The most distinctive residue at this site is an arginine that sits beside a run of glycines and an alanine, placing a positive charge next to flat, nonpolar ground. It belongs to an anti-sigma factor antagonist from an unclassified member of the Acidobacteriota, a kind of protein that binds an anti-sigma factor and so helps free a sigma factor for transcription. Every structure and every binding result described here is computed; none has been measured.

Target sequence: MSAPLLIRLRSAGDVTILELSGHLVFDEGDRAFREQVTSLVSAGRNRLIVDLKNVSYMDSGGVGGLVAMFLHVVKRGGRLKLLCPSERACRVLTMTQLMSVFEVFPTEEQAIASFGLPAATAAALPMKPGKPIGA

Starting design, a 65-residue minibinder: MNEEERLRELLEELIRKFVEMLKKMVERGEDVDREEIFSKLDEIFKLFEEQEELEREEERKRKNG

Predicted complex (target, then binder):
């Protein structure tokens, strides 16, 4: 069994974060990703962040899927931005010079802020279940 | 002139043309030809693999020589 791509969705206001895990490759991972983006756009969610933190491998099909969905979203008046905290995932984008095409951010906070969201919506983002109150 | 340099020049040219094509698609709002995007990226990735293989052979020759 191949390592399928797992996609988890989160939102911060009208921004949707797609957390990808596994292999973004031709044909299964790439197809799953494209179907998810297309579905979100059809539902009116066209401000997207693709989180590559847990993508362990990308091939030409996976990068192609990213490019195709970026263009798909832009054509429909939206934006697809990348969250790329690891150098491995960023290296492919650097080598292909796609950093000049995508807006790429090292942190989720920066990616969300790029859409002009206020600091108050940042409270909807905490990923860590800590002890936030008094003890 | 040498094989490594020729490969690097070819790769840079392909990448430049690919990025230029993408920027035009964004600017003009053109329909996405997904097959063309995939085909061009597949070509670029194959050249990256050839470049890496050539670099590994150069390292092996240095250690053996």
């Amino acid at each position: 069994m191949s390592a399928p791509l797992l996609i988890r969705l989160r939102s911060a206001g009208d921004v949707t974060i797609l957390e990808l895990s596994g292999h973004l490759v031709f044909d299964e991972g790439d197809r799953a990703f494209r179907e998810q983006v297309t579905s979100l756009v059809s539902a009116g969610r066209n401000r997207l962040i693709v989180d590559l933190k847990n993508v362990s491998y990308m091939d030409s099909g996976g990068v192609g899927g990213l490019v195709a969905m970026f263009l798909h979203v832009v054509k429909r008046g939206g934006r697809l931005k990348l969250l790329c905290p690891s150098e491995r995932a960023c290296r492919v984008l650097t080598m292909t010079q796609l950093m000049s095409v995508f807006e790429v951010f090292p942190t989720e906070e920066q990616a969300i802020a790029s859409f002009g969201l206020p600091a108050a919506t940042a409270a909807a983002l905490p990923m860590k279940p800590g002890k936030p109150i008094g003890a | 002139m040498n094989e490594e340099e020729r490969l690097r020049e070819l790769l840079e040219e392909l990448i430049r043309k690919f990025v230029e094509m993408l920027k035009k698609m964004v600017e003009r709002g053109e329909d996405v030809d997904r097959e063309e995007i995939f085909s061009k990226l597949d070509e670029i990735f194959k050249l990256f693999e050839e470049q890496e293989e050539l670099e590994r052979e150069e390292e092996r020759k240095r250690k053996n020589g």

That arginine is the target's R34. The starting design meets the site with two helices and the loop between them. On helix 1, the binder's I15 and V19 lie against the target's Q97, L22 against V67 and V101, K23 against S100 and V101, M25 against L71, and V26 against F70. In the loop, D31 forms a salt bridge with the target's K75, and V32 touches L71. On helix 2, the binder's own R34 lies near the target's R34 and A68, I37 meets V67, F38 meets G64 and G65, L41 meets V63, F45 fills a pocket of D59, S60, V63 and V92, and F48 reaches M95.

Trial 1 makes the substitution R34F in the starting design. The variant is predicted to bind about as well as its parent, so the starting design stays the best so far. The binder's arginine sits close to the target's R34, like charge facing like charge, and also touches A68. The phenylalanine keeps A68 and adds M69. Removing the repulsion probably helps a little, but the contacts do not show why the net effect is nil.

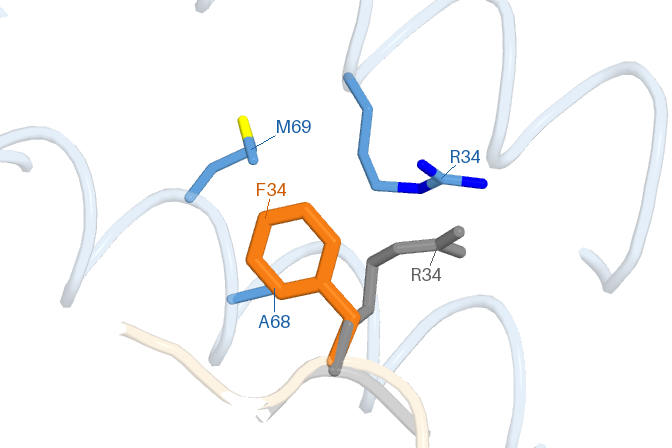
Close-up of R34F, with the old side chain in gray, the new one in orange and the target's R34, A68 and M69 in blue. In every panel, a dashed line is a polar contact in that particular model; some don't hold up in repeat predictions, and the text doesn't count them.

Trial 2 makes V26I, also in the starting design. No real change in binding is predicted, and the substitution is not kept. Residue 26, on helix 1, rests on the target's F70; isoleucine holds that contact and extends to L71. The extra carbon is nonpolar like the surface it meets, which may be why it does no harm.

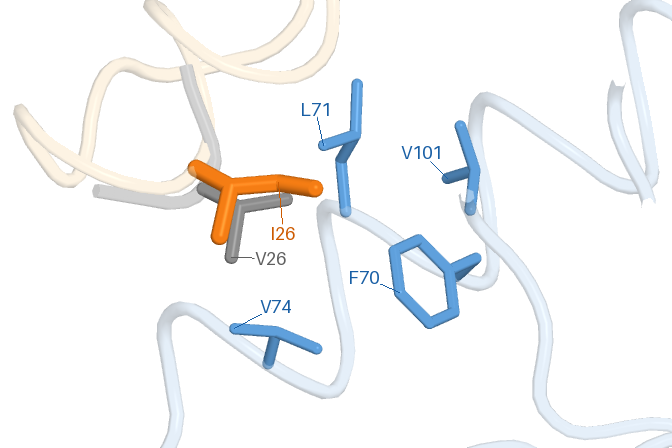
Close-up of V26I beside the target's F70, L71, V74 and V101.

Trial 3 combines L22V + R34F. This variant is predicted to bind better than the starting design and becomes the best design so far, so V22 and F34 are carried forward. V22 keeps its predecessor's contacts with the target's V67 and V101. F34 now lies across D30, R34, G64, G65 and A68, a broader footprint than in trial 1, and the binder's F38 gains F26 and S60 while giving up G64. A flat aromatic ring plausibly suits this glycine-rich surface, but L22V is not tested alone, so the gain belongs to the pair.

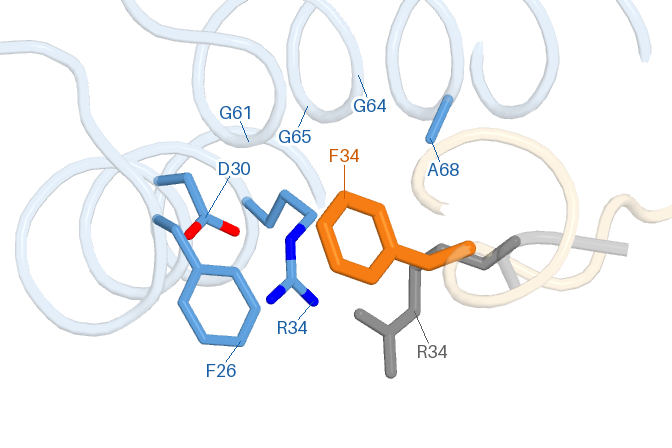
Close-up of R34F as made in trial 3, with the target's F26, D30, R34, G61, G64, G65 and A68.

Trial 4 tries E30D + F45Y. It is expected to be a far weaker binder, and the best design so far stands. E30, in the loop, only grazes the target's K75, and D30 does the same. At position 45, tyrosine keeps D59, S60 and V92 but exchanges V63 for M95. Elsewhere, the binder's K23 loses its hydrogen bond to S100 and D31 its contact with K75. The likeliest cause is tyrosine's polar hydroxyl in a largely nonpolar pocket, though the two substitutions are not separated.

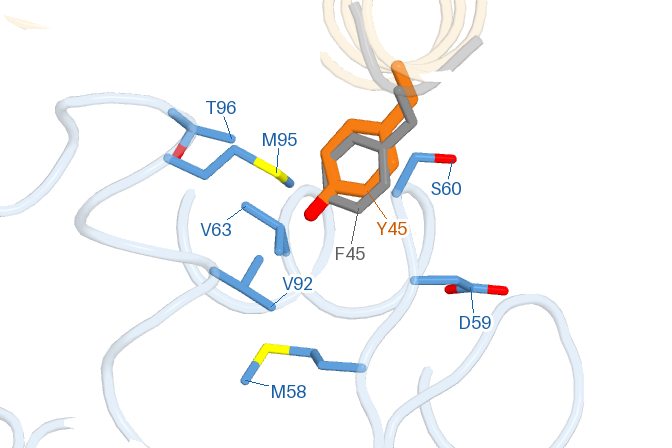
Close-up of F45Y with the target's M58, D59, S60, V63, V92, M95 and T96.

Trial 5 pairs F18R + F48A. The prediction is much worse binding, and neither substitution is kept. In the best design so far, F18 on helix 1 touches the target's L98, and F48 on helix 2 touches M95. The variant cannot be placed reliably on the target, so its new contacts are unknown. Both substitutions take an aromatic ring away from a nonpolar neighbor, which probably costs binding, but the share of each is open.

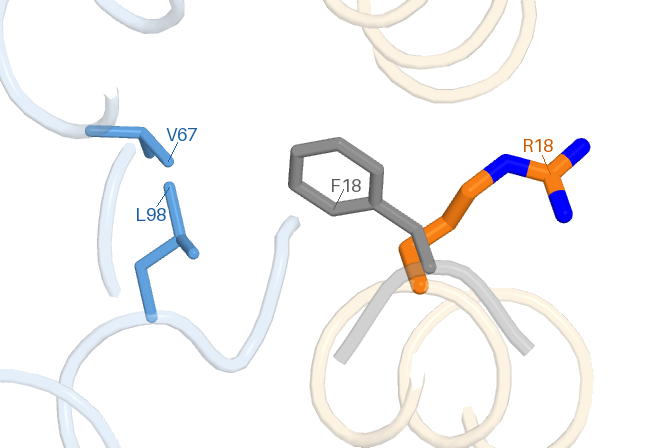
Close-up of F18R with the target's V67 and L98.

Trial 6 makes E20D. Predicted binding is essentially unchanged, and the best design so far is kept. E20 lies on helix 1 without a lasting contact to the target, and D20 has none either. A swap of one acid for another away from the interface would be expected to matter little.

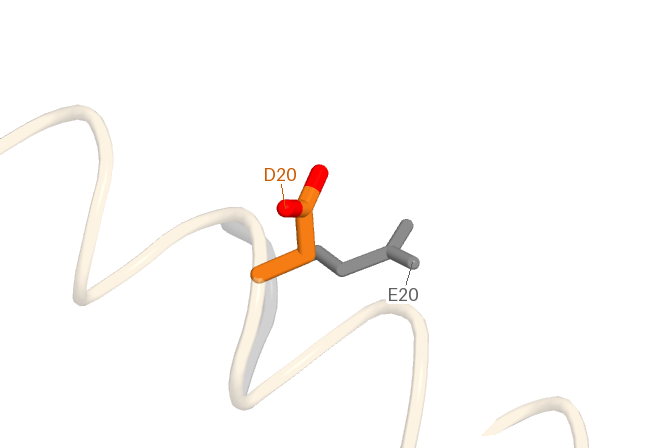
Close-up of E20D, where no target residue is close enough to be drawn.

Trial 7 combines I15M + F38V + F45M. The variant is predicted to bind worse, and the best design so far remains. M15 keeps its predecessor's contacts with the target's T96 and Q97. V38 holds S60 and G61 but no longer reaches F26, while M45 keeps D59 and S60, loses V63 and V92, and gains M95. The binder's K23 also loses its hydrogen bond to S100. Losing two aromatic rings on helix 2 is a reasonable explanation, but the trial cannot divide the blame.

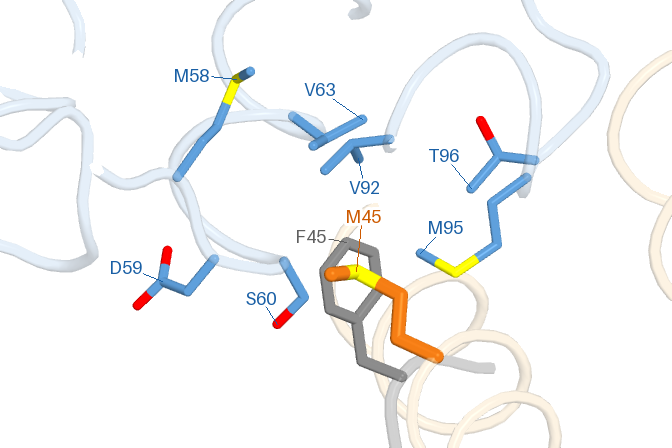
Close-up of F45M with the target's M58, D59, S60, V63, V92, M95 and T96.

Trial 8 makes D31S + F34L. It is expected to be a weaker binder and is set aside. D31 in the loop lies against the target's K75, which S31 merely grazes. F34 spans D30, R34, G64, G65 and A68, whereas L34 keeps only A68. Losing a negative charge near a lysine and an aromatic ring over the glycines could each hurt; which matters more is not resolved.

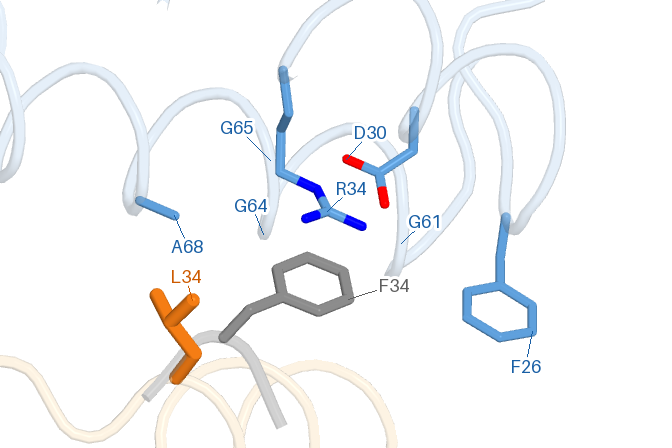
Close-up of F34L with the target's F26, D30, R34, G61, G64, G65 and A68.

Trial 9 tries F18M + V32I + D42S. Much worse binding is predicted, and the best design so far holds. Before the change, F18 touches the target's L98, V32 touches A68 and L71, and D42 makes a hydrogen bond to S60. No trustworthy arrangement of the variant on the target emerges, so the fate of these contacts cannot be read. Losing the aromatic ring at 18 or the acid at 42 may contribute, without any way to tell them apart.

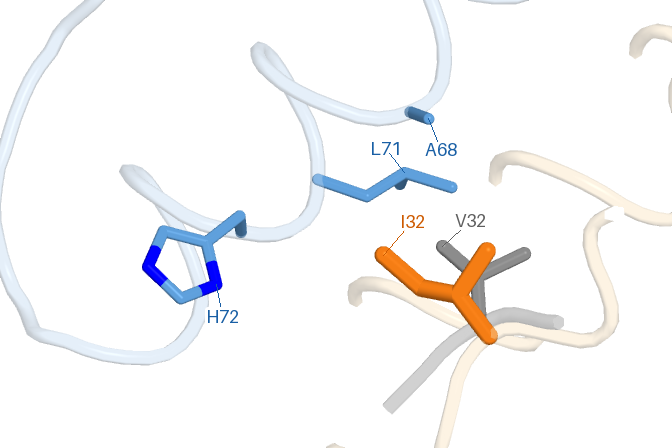
Close-up of V32I with the target's A68, L71 and H72.

Trial 10 makes one substitution, V22N. The variant is predicted to bind far worse, and V22 stays. This helix 1 valine sits between the target's V67 and V101. Asparagine is of similar size but polar, a poor match for two valines, and this mismatch probably explains the loss. The model does not settle on a dependable pose for the variant.

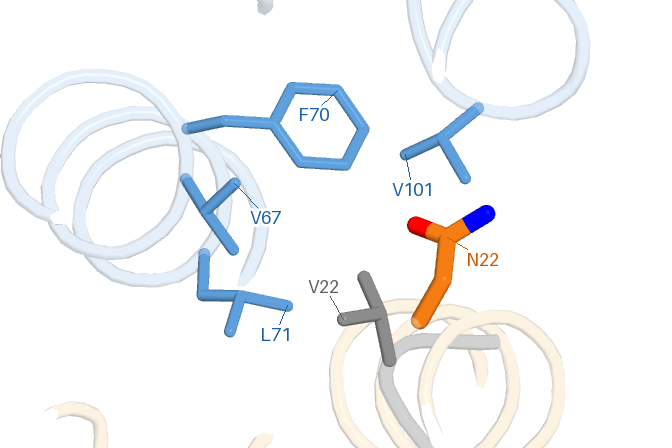
Close-up of V22N, laid onto the earlier design's pose, with the target's V67, F70, L71 and V101.

Trial 11 makes K23N, again alone. It is expected to be a far weaker binder, so K23 is retained. The lysine has a hydrogen bond to the target's S100 and also lies along V101. Asparagine is shorter and uncharged, and probably cannot replace both contacts, although the variant's own interface is too uncertain to confirm this.

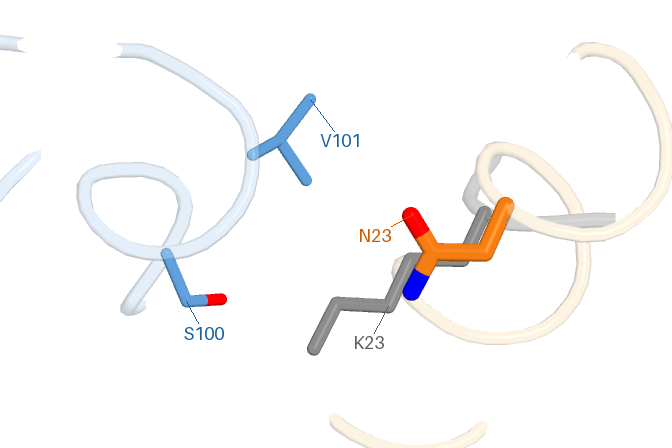
Close-up of K23N with the target's S100 and V101.

Trial 12 makes F38M. By prediction it binds worse than the best design so far, which is unchanged. F38 on helix 2 touches the target's F26, S60 and G61; M38 keeps the last two but loses F26. The binder's D31 also loses K75, and F34 loses G65. Methionine is nonpolar but not aromatic, so the lost pairing of ring with ring at F26 is a plausible cause.

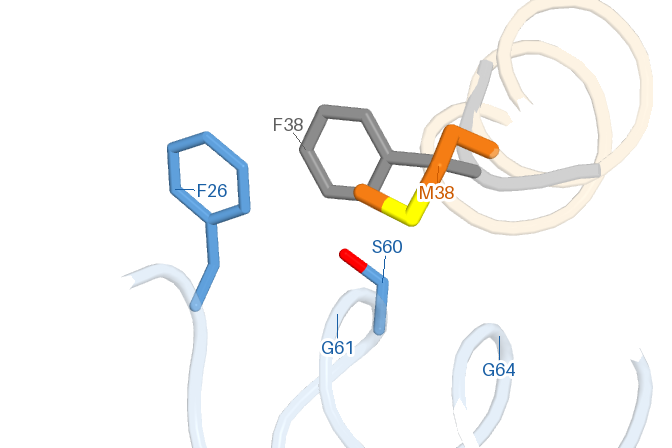
Close-up of F38M with the target's F26, S60, G61 and G64.

Trial 13 combines F18Y + I37V + L41P. The predicted result is far worse binding, and none of the three is kept. F18 touches the target's L98, I37 touches G64 and V67, and L41 touches V63. The variant's position on the target is unclear. Proline tends to break helices, and residue 41 lies within helix 2, so L41P is a strong suspect, but the other two are not cleared.

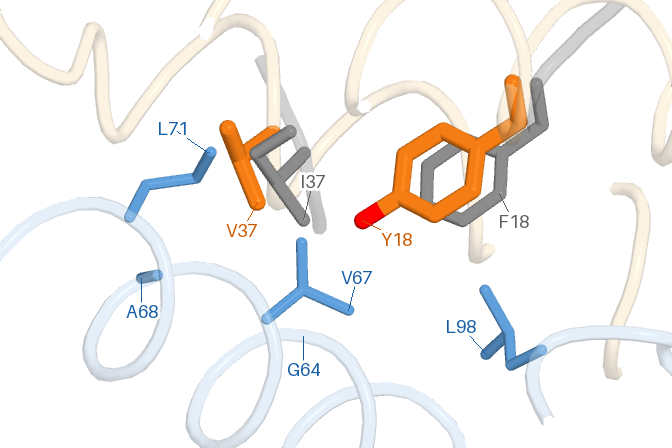
Close-up of I37V and F18Y with the target's G64, V67, A68, L71 and L98.

Trial 14 makes D31E. It is predicted to bind better and becomes the best design so far, so E31 is carried forward. In the loop, D31 lies against the target's K75. E31 keeps that contact, adds L71 and forms a salt bridge with R76. Glutamate carries the same charge on a longer side chain, which likely lets it serve both basic residues. As the only substitution, it can take the credit.

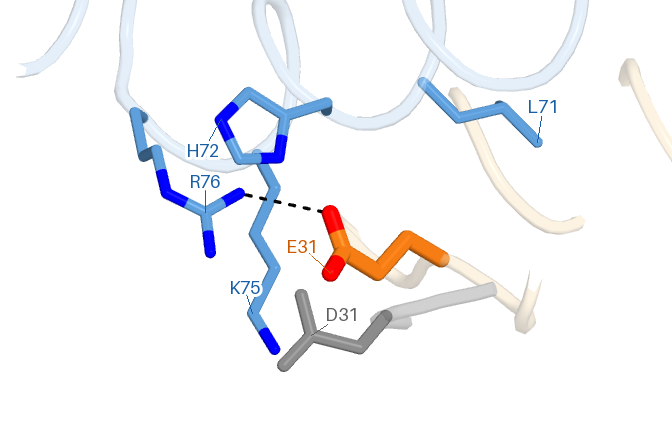
Close-up of D31E with the target's L71, H72, K75 and R76.

Trial 15 makes I37F. Binding is predicted to be far worse, and I37 remains. This helix 2 isoleucine fits against the target's G64, V67 and A68. Phenylalanine is also nonpolar but bulkier, so crowding is the likely problem; the computed complex is too unsure to show it directly.

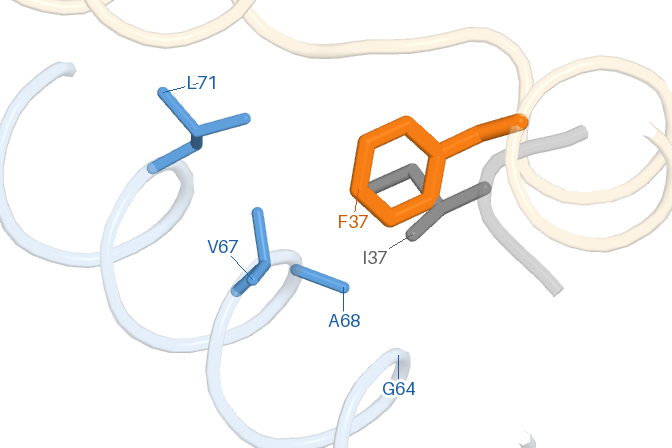
Close-up of I37F with the target's G64, V67, A68 and L71.

Trial 16 combines V26A + V32L + E59R. The variant is predicted to bind better than the best design so far and replaces it, so all three are carried forward. A26 still touches the target's F70, L32 grazes L71 where V32 has no lasting contact, and position 59 is clear of the target before and after. Meanwhile the binder's V22 gains F70 and L71, and E31 gains a salt bridge with K75. The smaller alanine may let V22 come closer, but the three are never separated.

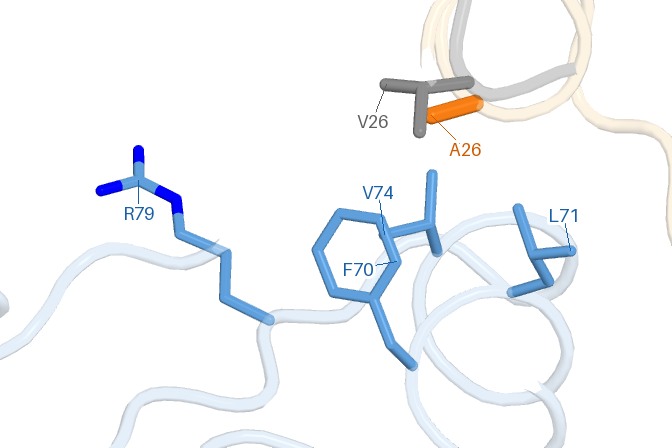
Close-up of V26A with the target's F70, L71, V74 and R79.

Trial 17 tries E35S + F38K + K63D. Predicted binding stays level, and the best design so far is retained. Positions 35 and 63 have no lasting target contact in either version. K38 still touches the target's F26 and G61, losing only S60. The long carbon chain of lysine may partly stand in for the ring, though the contacts do not explain why this trio fares better than F38M does.

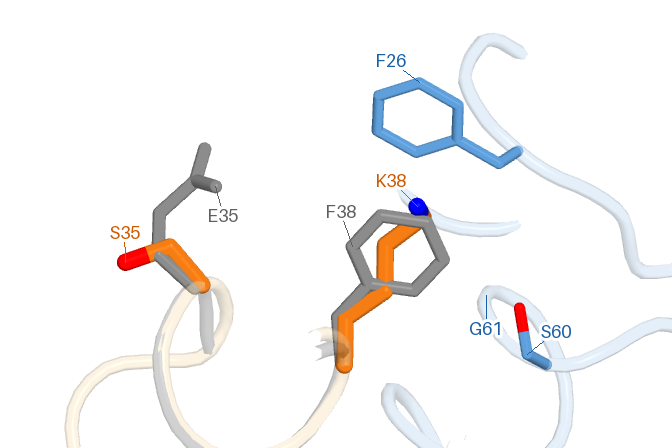
Close-up of F38K and E35S with the target's F26, S60 and G61.

Trial 18 pairs V19I + M25K. The variant is predicted to bind about equally well, and it does not displace the best design so far. I19 keeps the target's Q97 and adds L98 and V101, while K25 still touches L71. Against this, the binder's F18 loses L98 and V22 loses F70 and L71. These gains and losses may roughly cancel.

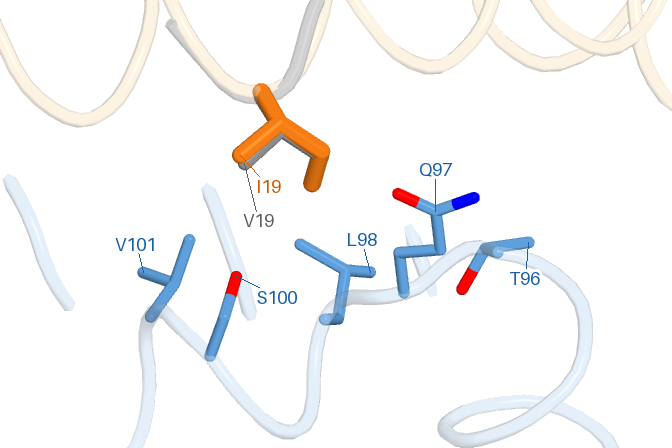
Close-up of V19I with the target's T96, Q97, L98, S100 and V101.

The overall best is therefore the design from trial 16, which carries L22V + V26A + D31E + V32L + R34F + E59R and is predicted to bind far better than the starting design.

Final design: MNEEERLRELLEELIRKFVEMVKKMAERGEELDFEEIFSKLDEIFKLFEEQEELEREERRKRKNG

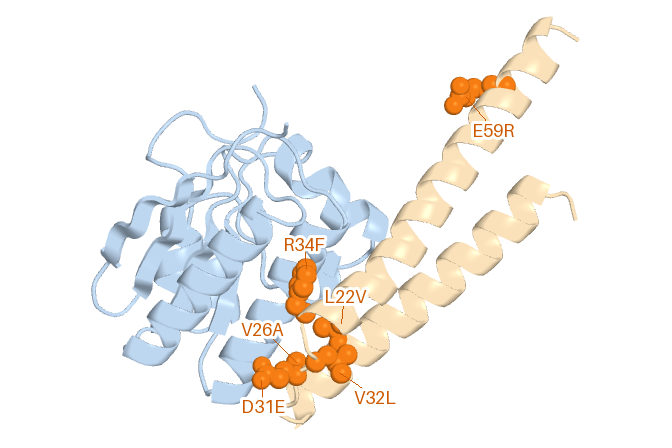
The whole final complex, with the target in pale blue, the binder in pale orange and the side chains that differ from the start as orange spheres.

Taken together, the predictions favor a binder that lays nonpolar side chains along both helices and fixes the loop with an acid. The clearest lessons come from single substitutions. Position 22 needs a nonpolar side chain against the target's V67 and V101, and asparagine should be avoided. Position 23 favors lysine, which reaches S100 and V101, over asparagine. Position 31 favors glutamate over aspartate, facing K75 and R76. Position 37 favors isoleucine; phenylalanine appears too large beside G64 and A68.

Other lessons are less certain. At position 34, phenylalanine suits the surface around the target's R34 and glycines, but it brings a predicted gain only together with L22V. At position 38, phenylalanine is favored over methionine, yet lysine is tolerated in company, so a ring is not strictly required. Phenylalanine at 18, 45 and 48 looks worth keeping, since every trial that replaces one is predicted to do worse, but always alongside other substitutions. The same caution covers D42, which has a hydrogen bond to S60, and proline at 41, best avoided inside a helix. Position 26 accepts isoleucine, and alanine within a favorable trio, while E20 has little influence. What this target seems to want, then, is a close nonpolar fit, a lysine near S100 and a negative charge near K75 and R76.